# Mutating a minibinder against an AsnC family regulator

The target was an AsnC family transcriptional regulator from Halobacteria.

Target sequence: MQHGGSPNSSEIFRILADEYARKILVAADQGPMTAKALSEECDASLTTVYRRVSTLQDLELLEERNTVDSNGAHRSEFETALEGLHVDLTDGELSLTLETRDELADNFTSLWDDLRGDD

Starting binder sequence: SYLSPEEAREAIERAKEKVKKLESAEEGHMFIAKLEGTFLKMSPEDQVKYFPEVEAAAKEAIEVVLAEMPSERLRRELEGVVEHMREAMERAAQ

Here is the predicted structure of the unmutated complex.
């Protein structure tokens, strides 16, 4: 529950310095991708993918879409929300502003998942 | 901010039951990553309190992953996730 949380600029800079996080953001910018597809595209283990995806989601740089396939199995896909980053240094303060894709914001069905108590 | 004490307790109890039901390496990978993410959102007090159970669940999930595709490199990577959580717990205990 981090709806009203302030941007965590240190964590954003740190994750963007990570090679696999950048690869995931690039790969998932072309359209939603499963963790397996990201693992193959980024040449990373599934655990590495899931760890980076978790951090990227927490920082709102990546969005998750949960679907159910024809067999009733849950399927998660991830799509990059980050479009740009602005950094200002003014009066000895460093500030960070994220630009995100507005159409991905309409995927706040994850708030509905929270209300349904998904695991 | 931090998960509440109730949220942390419920997450741990759910994790302990879910790890027994893992059926594939992919489920194991996902479980380990989610467990770490949840643990790192716990308060310092709860990190110290729950680390033994988190460690046990993580190690069980590691064996599920490695049973399907044994790899010493993957074992070291997954054990590194447990060590990362231990380092967080040790910092919280100071």
């Amino acid at each position: 529950m981090q709806h009203g949380g302030s941007p965590n600029s240190s964590e954003i800079f740190r994750i963007l310095a990570d090679e696999y996080a950048r690869k995931i953001l690039v790969a998932a910018d072309q359209g939603p991708m499963t963790a397996k597809a990201l693992s193959e595209e980024c040449d990373a283990s599934l655990t590495t993918v899931y760890r980076r995806v978790s951090t990227l989601q927490d920082l709102e740089l990546l969005e998750e879409r949960n679907t159910v396939d024809s067999n009733g199995a849950h399927r998660s896909e991830f799509e990059t929300a980050l479009e740009g980053l602005h950094v200002d240094l003014t009066d000895g303060e460093l500030s960070l502003t994220l630009e995100t894709r507005d159409e991905l914001a309409d995927n706040f069905t994850s708030l509905w998942d929270d209300l349904r108590g998904d695991d | 901010s931090y998960l509440s004490p109730e949220e942390a307790r419920e997450a741990i109890e759910r994790a302990k039951e879910k790890v027994k039901k893992l059926e594939s390496a992919e489920e194991g990978h996902m479980f380990i990553a989610k467990l770490e993410g949840t643990f790192l959102k716990m308060s310092p007090e709860d990190q110290v309190k729950y680390f033994p159970e988190v460690e046990a669940a993580a190690k069980e999930a590691i064996e599920v992953v490695l049973a399907e595709m044994p790899s010493e490199r993957l074992r070291r990577e997954l054990e590194g996730v447990v060590e990362h959580m231990r380092e967080a717990m040790e910092r919280a205990a100071q």

Nothing here was measured; every structure and every effect on binding was predicted.

## E36->W

The E36->W variant was predicted to bind the target worse than the starting design. On binder helix 2, E36 had formed a salt bridge with target R51, whereas tryptophan only lay against that arginine. The lost charge pairing was a likely cause, although the binder also shifted and rearranged other contacts.

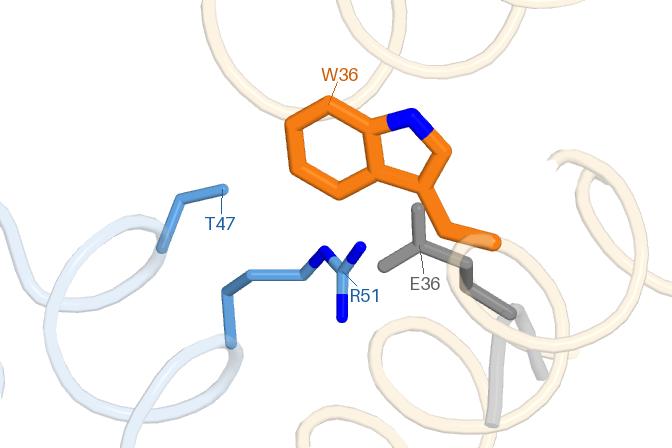
E36->W near target T47 and R51, with the old side chain gray, the new one orange and target residues blue. In every panel, a dashed line is a polar contact in that particular model; the discussion ignores those that don't recur across predictions.

## E26->S, M30->L and E77->L

With E26->S, M30->L and E77->L, predicted binding suffered greatly. Binder E26 had paired with target K36 and hydrogen-bonded to Y50, which binder M30 also touched. On helix 4, E77 had hydrogen-bonded to target S45 and T48, as a leucine side chain cannot. No reliable complex emerged, and the three effects could not be separated.

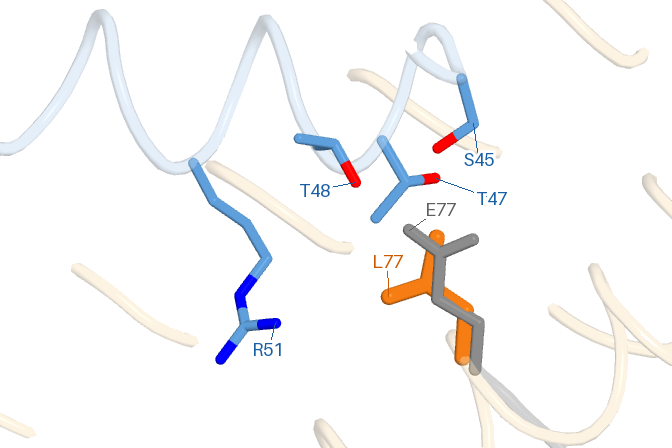
E77->L overlaid on the earlier pose, with target S45, T47, T48 and R51.

## H84->S

The H84->S variant, set against the running best, was an about equivalent binder in the model. H84 on helix 4 had only grazed target R51, and serine made no lasting contact. The binder shifted and its E26 lost the salt bridge to target K36, suggesting that neither contact mattered much. The mutation was not kept.

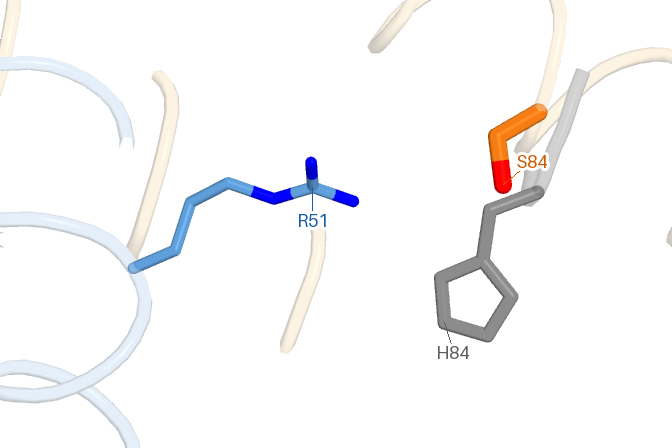
H84->S beside target R51.

## E26->L, M30->D and K34->L

With the running best as the baseline, E26->L, M30->D and K34->L sharply lowered predicted affinity. These helix 2 mutations removed the polar bonds of E26 and put a charge where M30 had rested on target Y50; binder K34 had held no stable contact. Either of the first two changes could have hurt, but the complex was too uncertain to tell.

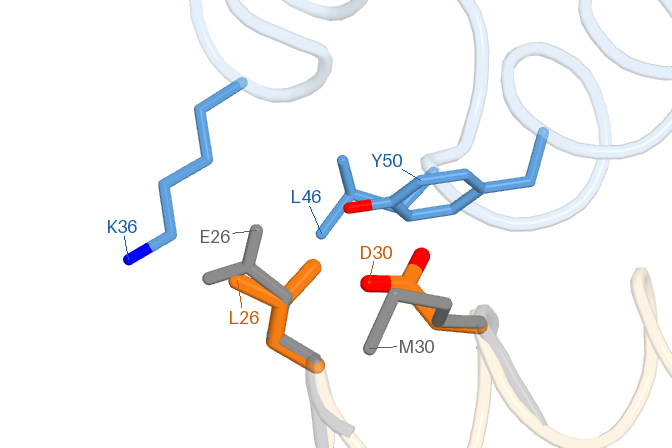
E26->L and M30->D overlaid on the earlier pose, with target K36, L46 and Y50.

## V81->E

V81->E was worth a look, because it impaired predicted binding. V81 on helix 4 had rested against target R51. Glutamate might have paired with that arginine, but no dependable pose resulted, suggesting that this site needed nonpolar contact more than another charge.

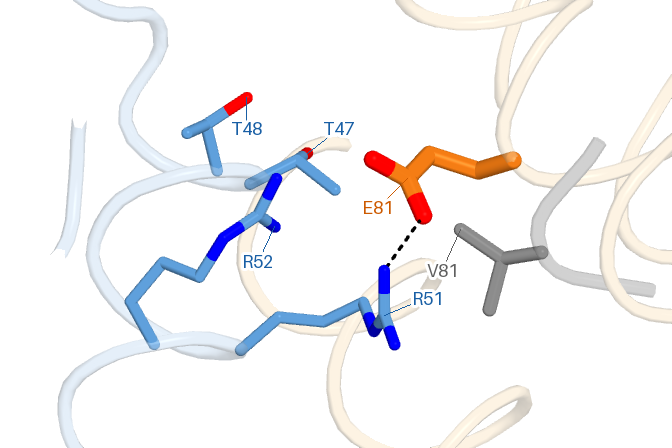
V81->E among target T47, T48, R51 and R52.

## L78->P

Once L78->P was made, the binder was expected to bind far worse. L78 had touched target T47 from helix 4. Proline lacks a backbone amide hydrogen and probably disrupted that helix; the variant could not be placed reliably.

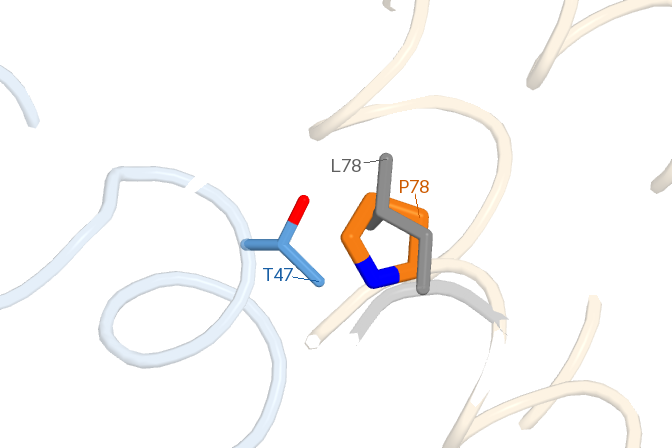
L78->P overlaid on the earlier pose, with target T47.

## R14->Y, E26->P and A33->Q

The variant with R14->Y, E26->P and A33->Q was predicted to bind worse. Its placement was uncertain. R14 on helix 1 had made no persistent contact, while binder A33 had nestled against target Y50 and R51. Crowding by glutamine or strain from proline in helix 2 could have contributed.

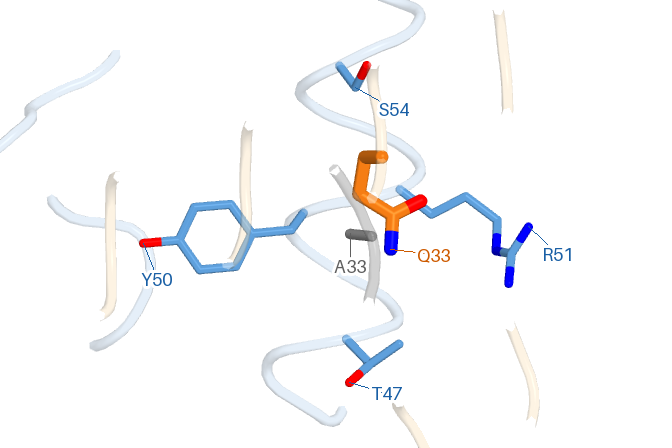
A33->Q among target T47, Y50, R51 and S54.

## R9->A

As for R9->A, modelled binding was essentially unaffected. Neither side chain at this helix 1 position engaged the target steadily. The starting design remained the running best.

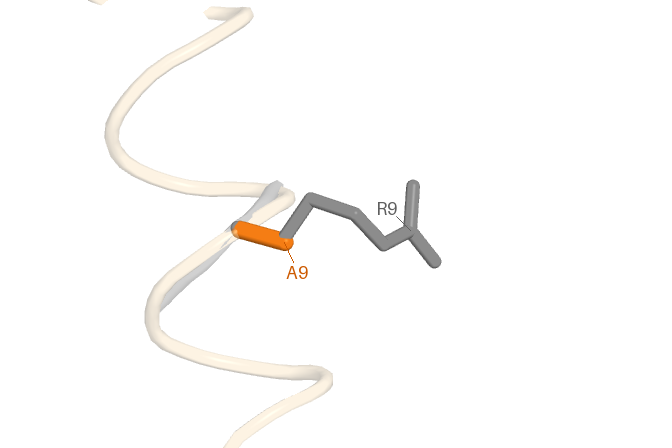
R9->A with the old binder overlaid on the new pose and no target residue near enough to draw.

## E36->I

Set against the running best, the E36->I variant was a much weaker predicted binder, with no trustworthy pose. Like tryptophan, isoleucine gave up the salt bridge to target R51. Its shorter, branched side chain may have been less able to compensate through packing.

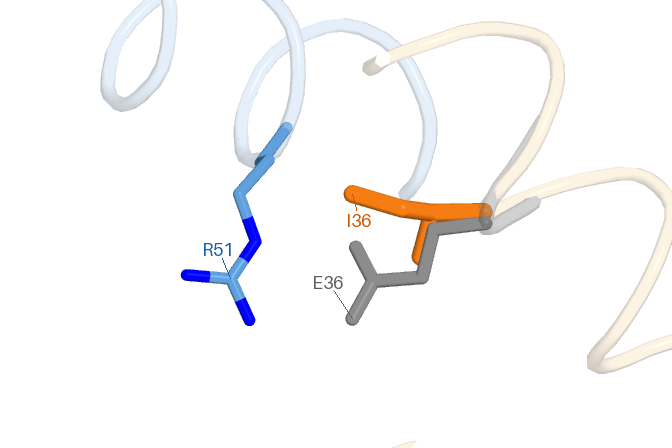
E36->I overlaid on the earlier pose, with target R51.

## E26->M, M30->Q and H84->K

Relative to the running best, E26->M, M30->Q and H84->K greatly lowered computed affinity and left the pose unresolved. Two binder residues touching target Y50 changed together, while lysine brought positive charge near target R51. Disturbed packing and repulsion were both plausible, but neither was isolated.

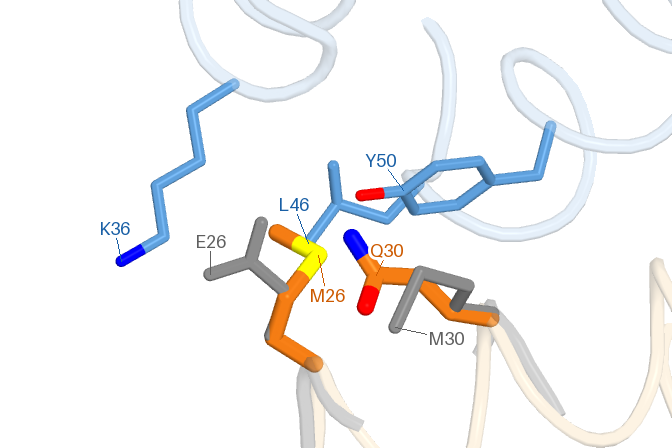
E26->M and M30->Q overlaid on the earlier pose, with target K36, L46 and Y50.

## K34->M, E77->D and V81->T

K34->M, E77->D and V81->T merited a look, because together they severely impaired predicted binding. Binder K34 had lacked a regular partner. Aspartate shortened the side chain that had reached target S45 and T48, and threonine added polarity against target R51. Without a reliable complex, these remained possible explanations only.

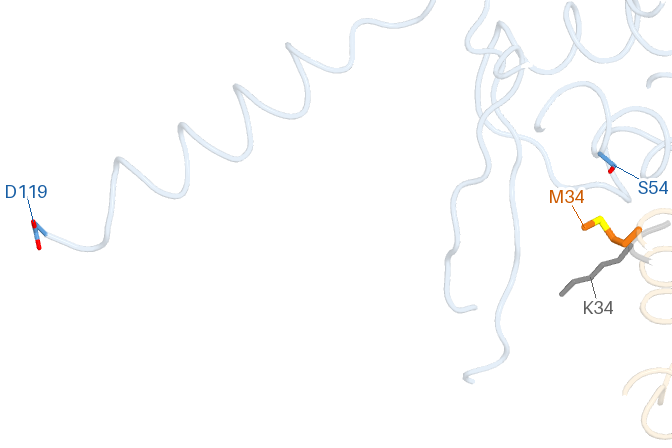
K34->M with target S54 and D119.

## A33->W

With A33->W in place, the binder was expected to bind far worse. Alanine had fitted against target Y50 and R51, and the variant found no convincing pose. The bulky indole probably did not fit, consistent with the earlier loss involving glutamine here.

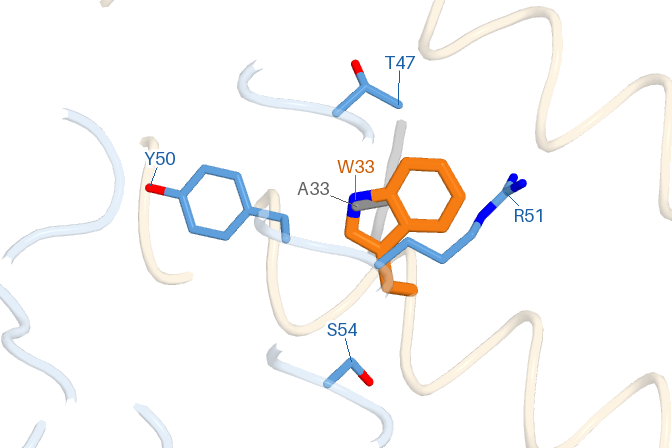
A33->W among target T47, Y50, R51 and S54.

## L78->S

The L78->S variant bound the target worse in the model. Serine only brushed target T47, where leucine had packed, and binder E26 lost its salt bridge to target K36. The penalty was milder than with proline, plausibly because serine sacrificed packing but spared the helix.

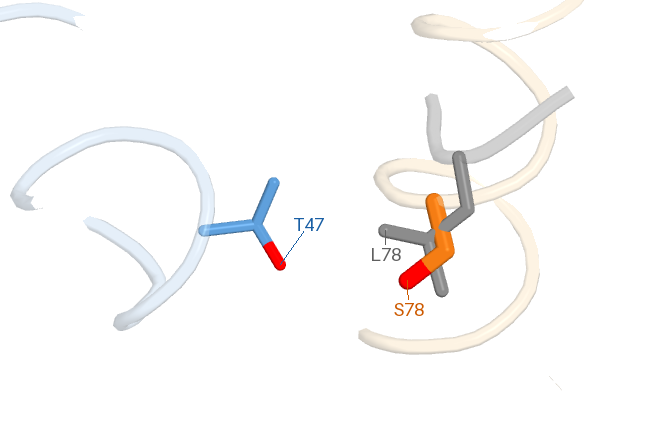
L78->S beside target T47.

## H29->S, K34->Y and E36->W

In the case of H29->S, K34->Y and E36->W, predicted binding suffered heavily, and no credible pose remained. H29 on helix 2 had contacted target L46, T47 and Y50, hydrogen-bonding to T47. Serine probably could not span that patch, but E36->W had already hurt alone, and the part played by tyrosine was unknown.

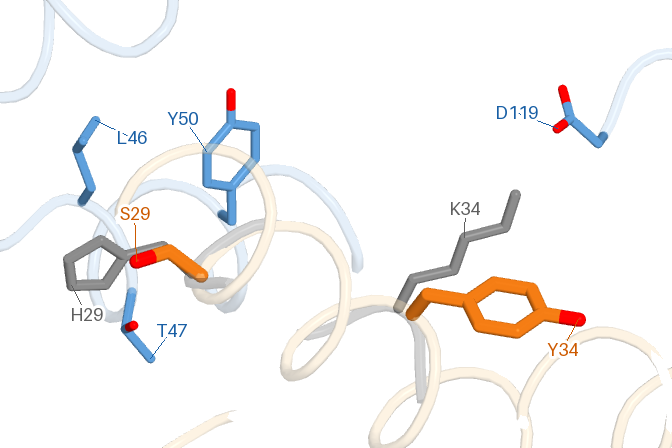
K34->Y and H29->S overlaid on the earlier pose, with target L46, T47, Y50 and D119.

## T38->I

The T38->I variant, set against the running best, was a far stronger predicted binder. T38 on helix 2 had made no sustained contact, whereas isoleucine packed against the hydrophobic target residues L111 and W112.

The binder also shifted. Its E26 traded bonds with target K36 and Y50 for a hydrogen bond to the target S76 backbone. Binder M30 reached target F78, binder K34 met target S54, and binder H29 lost a hydrogen bond to target T47. A similar rearrangement had accompanied E36->W without a net benefit, so the new hydrophobic contact seemed the likelier cause. This variant became the running best.

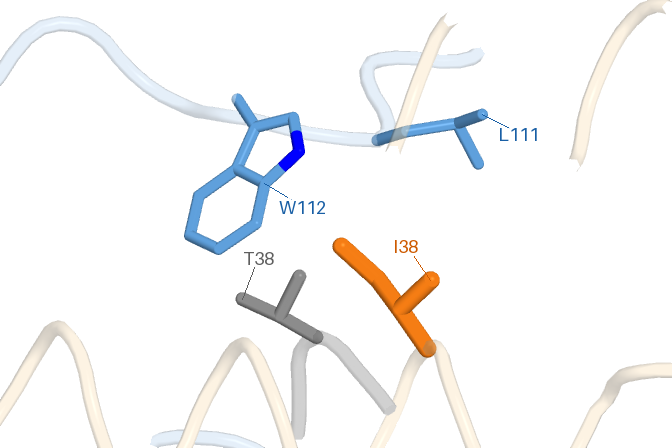
T38->I with target L111 and W112.

## A11->S

Against this new baseline, A11->S sharply lowered predicted affinity. On helix 1, the A11 backbone had hydrogen-bonded to target W112, which serine scarcely reached. The recently gained contacts with target S76, F78 and S54 disappeared as older ones returned. The added hydroxyl may have unsettled the shifted pose.

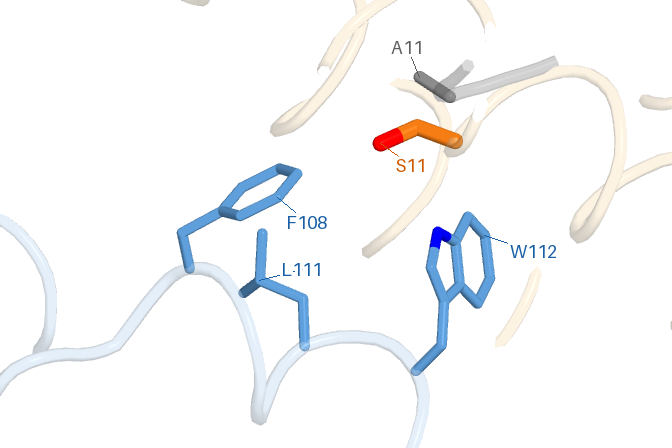
A11->S with target F108, L111 and W112.

## E7->A, E45->K and K59->R

E7->A, E45->K and K59->R deserved a look, because they greatly impaired modelled binding. Position 7 on helix 1 and positions 45 and 59 on helix 3 had no lasting target contact before or after. The interface again reverted partway toward its starting arrangement, but the contacts did not explain why.

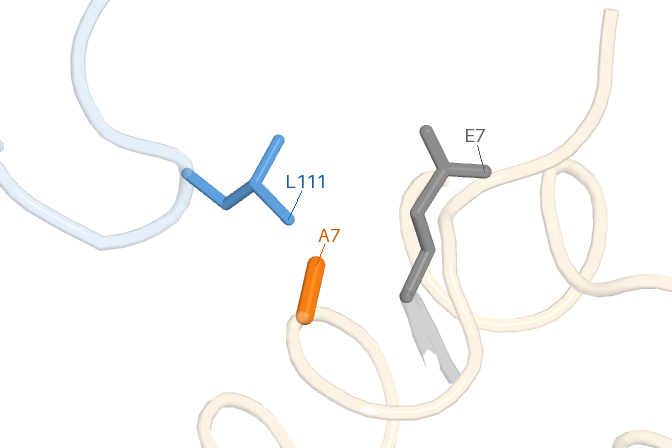
E7->A near target L111.

## E7->A, H29->F and R73->E

Once E7->A, H29->F and R73->E were made, the binder was expected to bind better. In the running best, H29 had packed only against target Y50; phenylalanine covered target L46 and T47 as well. Binder positions 7 and 73, the latter on helix 4, remained without stable contacts. Broader nonpolar packing was a plausible cause, though no variant isolated it. All three mutations were carried forward.

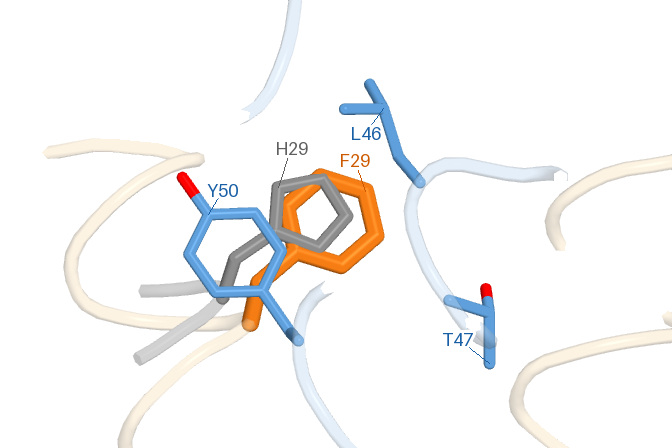
H29->F with target L46, T47 and Y50.

## F29->M

The F29->M variant was predicted to bind about as well as the running best. Methionine covered the same target residues, L46, T47 and Y50, suggesting that an aromatic ring was unnecessary. Binder R14 and E77 gained contacts with target L115 and S45, respectively, while binder L78 left target T47. The mutation was not kept.

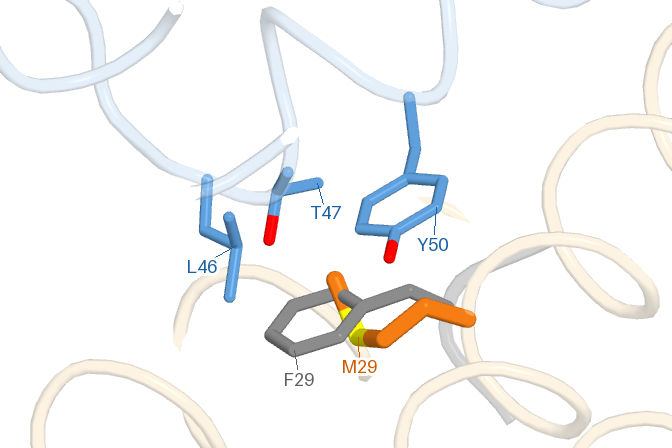
F29->M with target L46, T47 and Y50.

## The overall best design

The best design carried E7->A, H29->F, T38->I and R73->E. It was predicted to bind far better than the start, with a confidently modelled interface.

Final binder sequence: SYLSPEAAREAIERAKEKVKKLESAEEGFMFIAKLEGIFLKMSPEDQVKYFPEVEAAAKEAIEVVLAEMPSEELRRELEGVVEHMREAMERAAQ

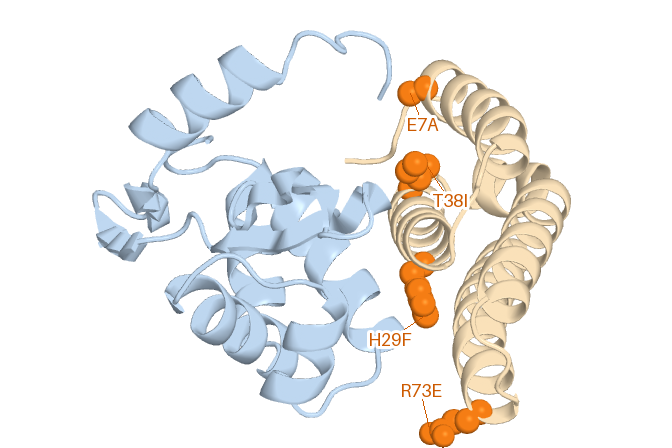
The whole final complex, with the target pale blue, the binder pale orange and side chains differing from the start as orange spheres.

## What this target wanted from a binder

The predictions favored an interface carried by binder helices 2 and 4. On helix 2, they favored phenylalanine or methionine at position 29 over target L46, T47 and Y50, a small residue at 33 against target Y50 and R51, and glutamate at 36 to pair with R51. Isoleucine at 38 gave the largest gain, although its packing against target L111 and W112 was not among the final model's contacts. On helix 4, nonpolar L78 and V81 suited target T47 and R51.

In the final model, binder E26 also hydrogen-bonded to target S76 and binder E77 to target T47, while binder M30 lay against target Y50 and F78. Binder K34 and R14 formed salt bridges with target D58 and D119, respectively. These positions were only mutated in combination, so their individual needs stayed uncertain.

The predictions argued against bulk at binder position 33, hydrophobic replacements at 36, proline or serine at 78, glutamate at 81 and serine at 11.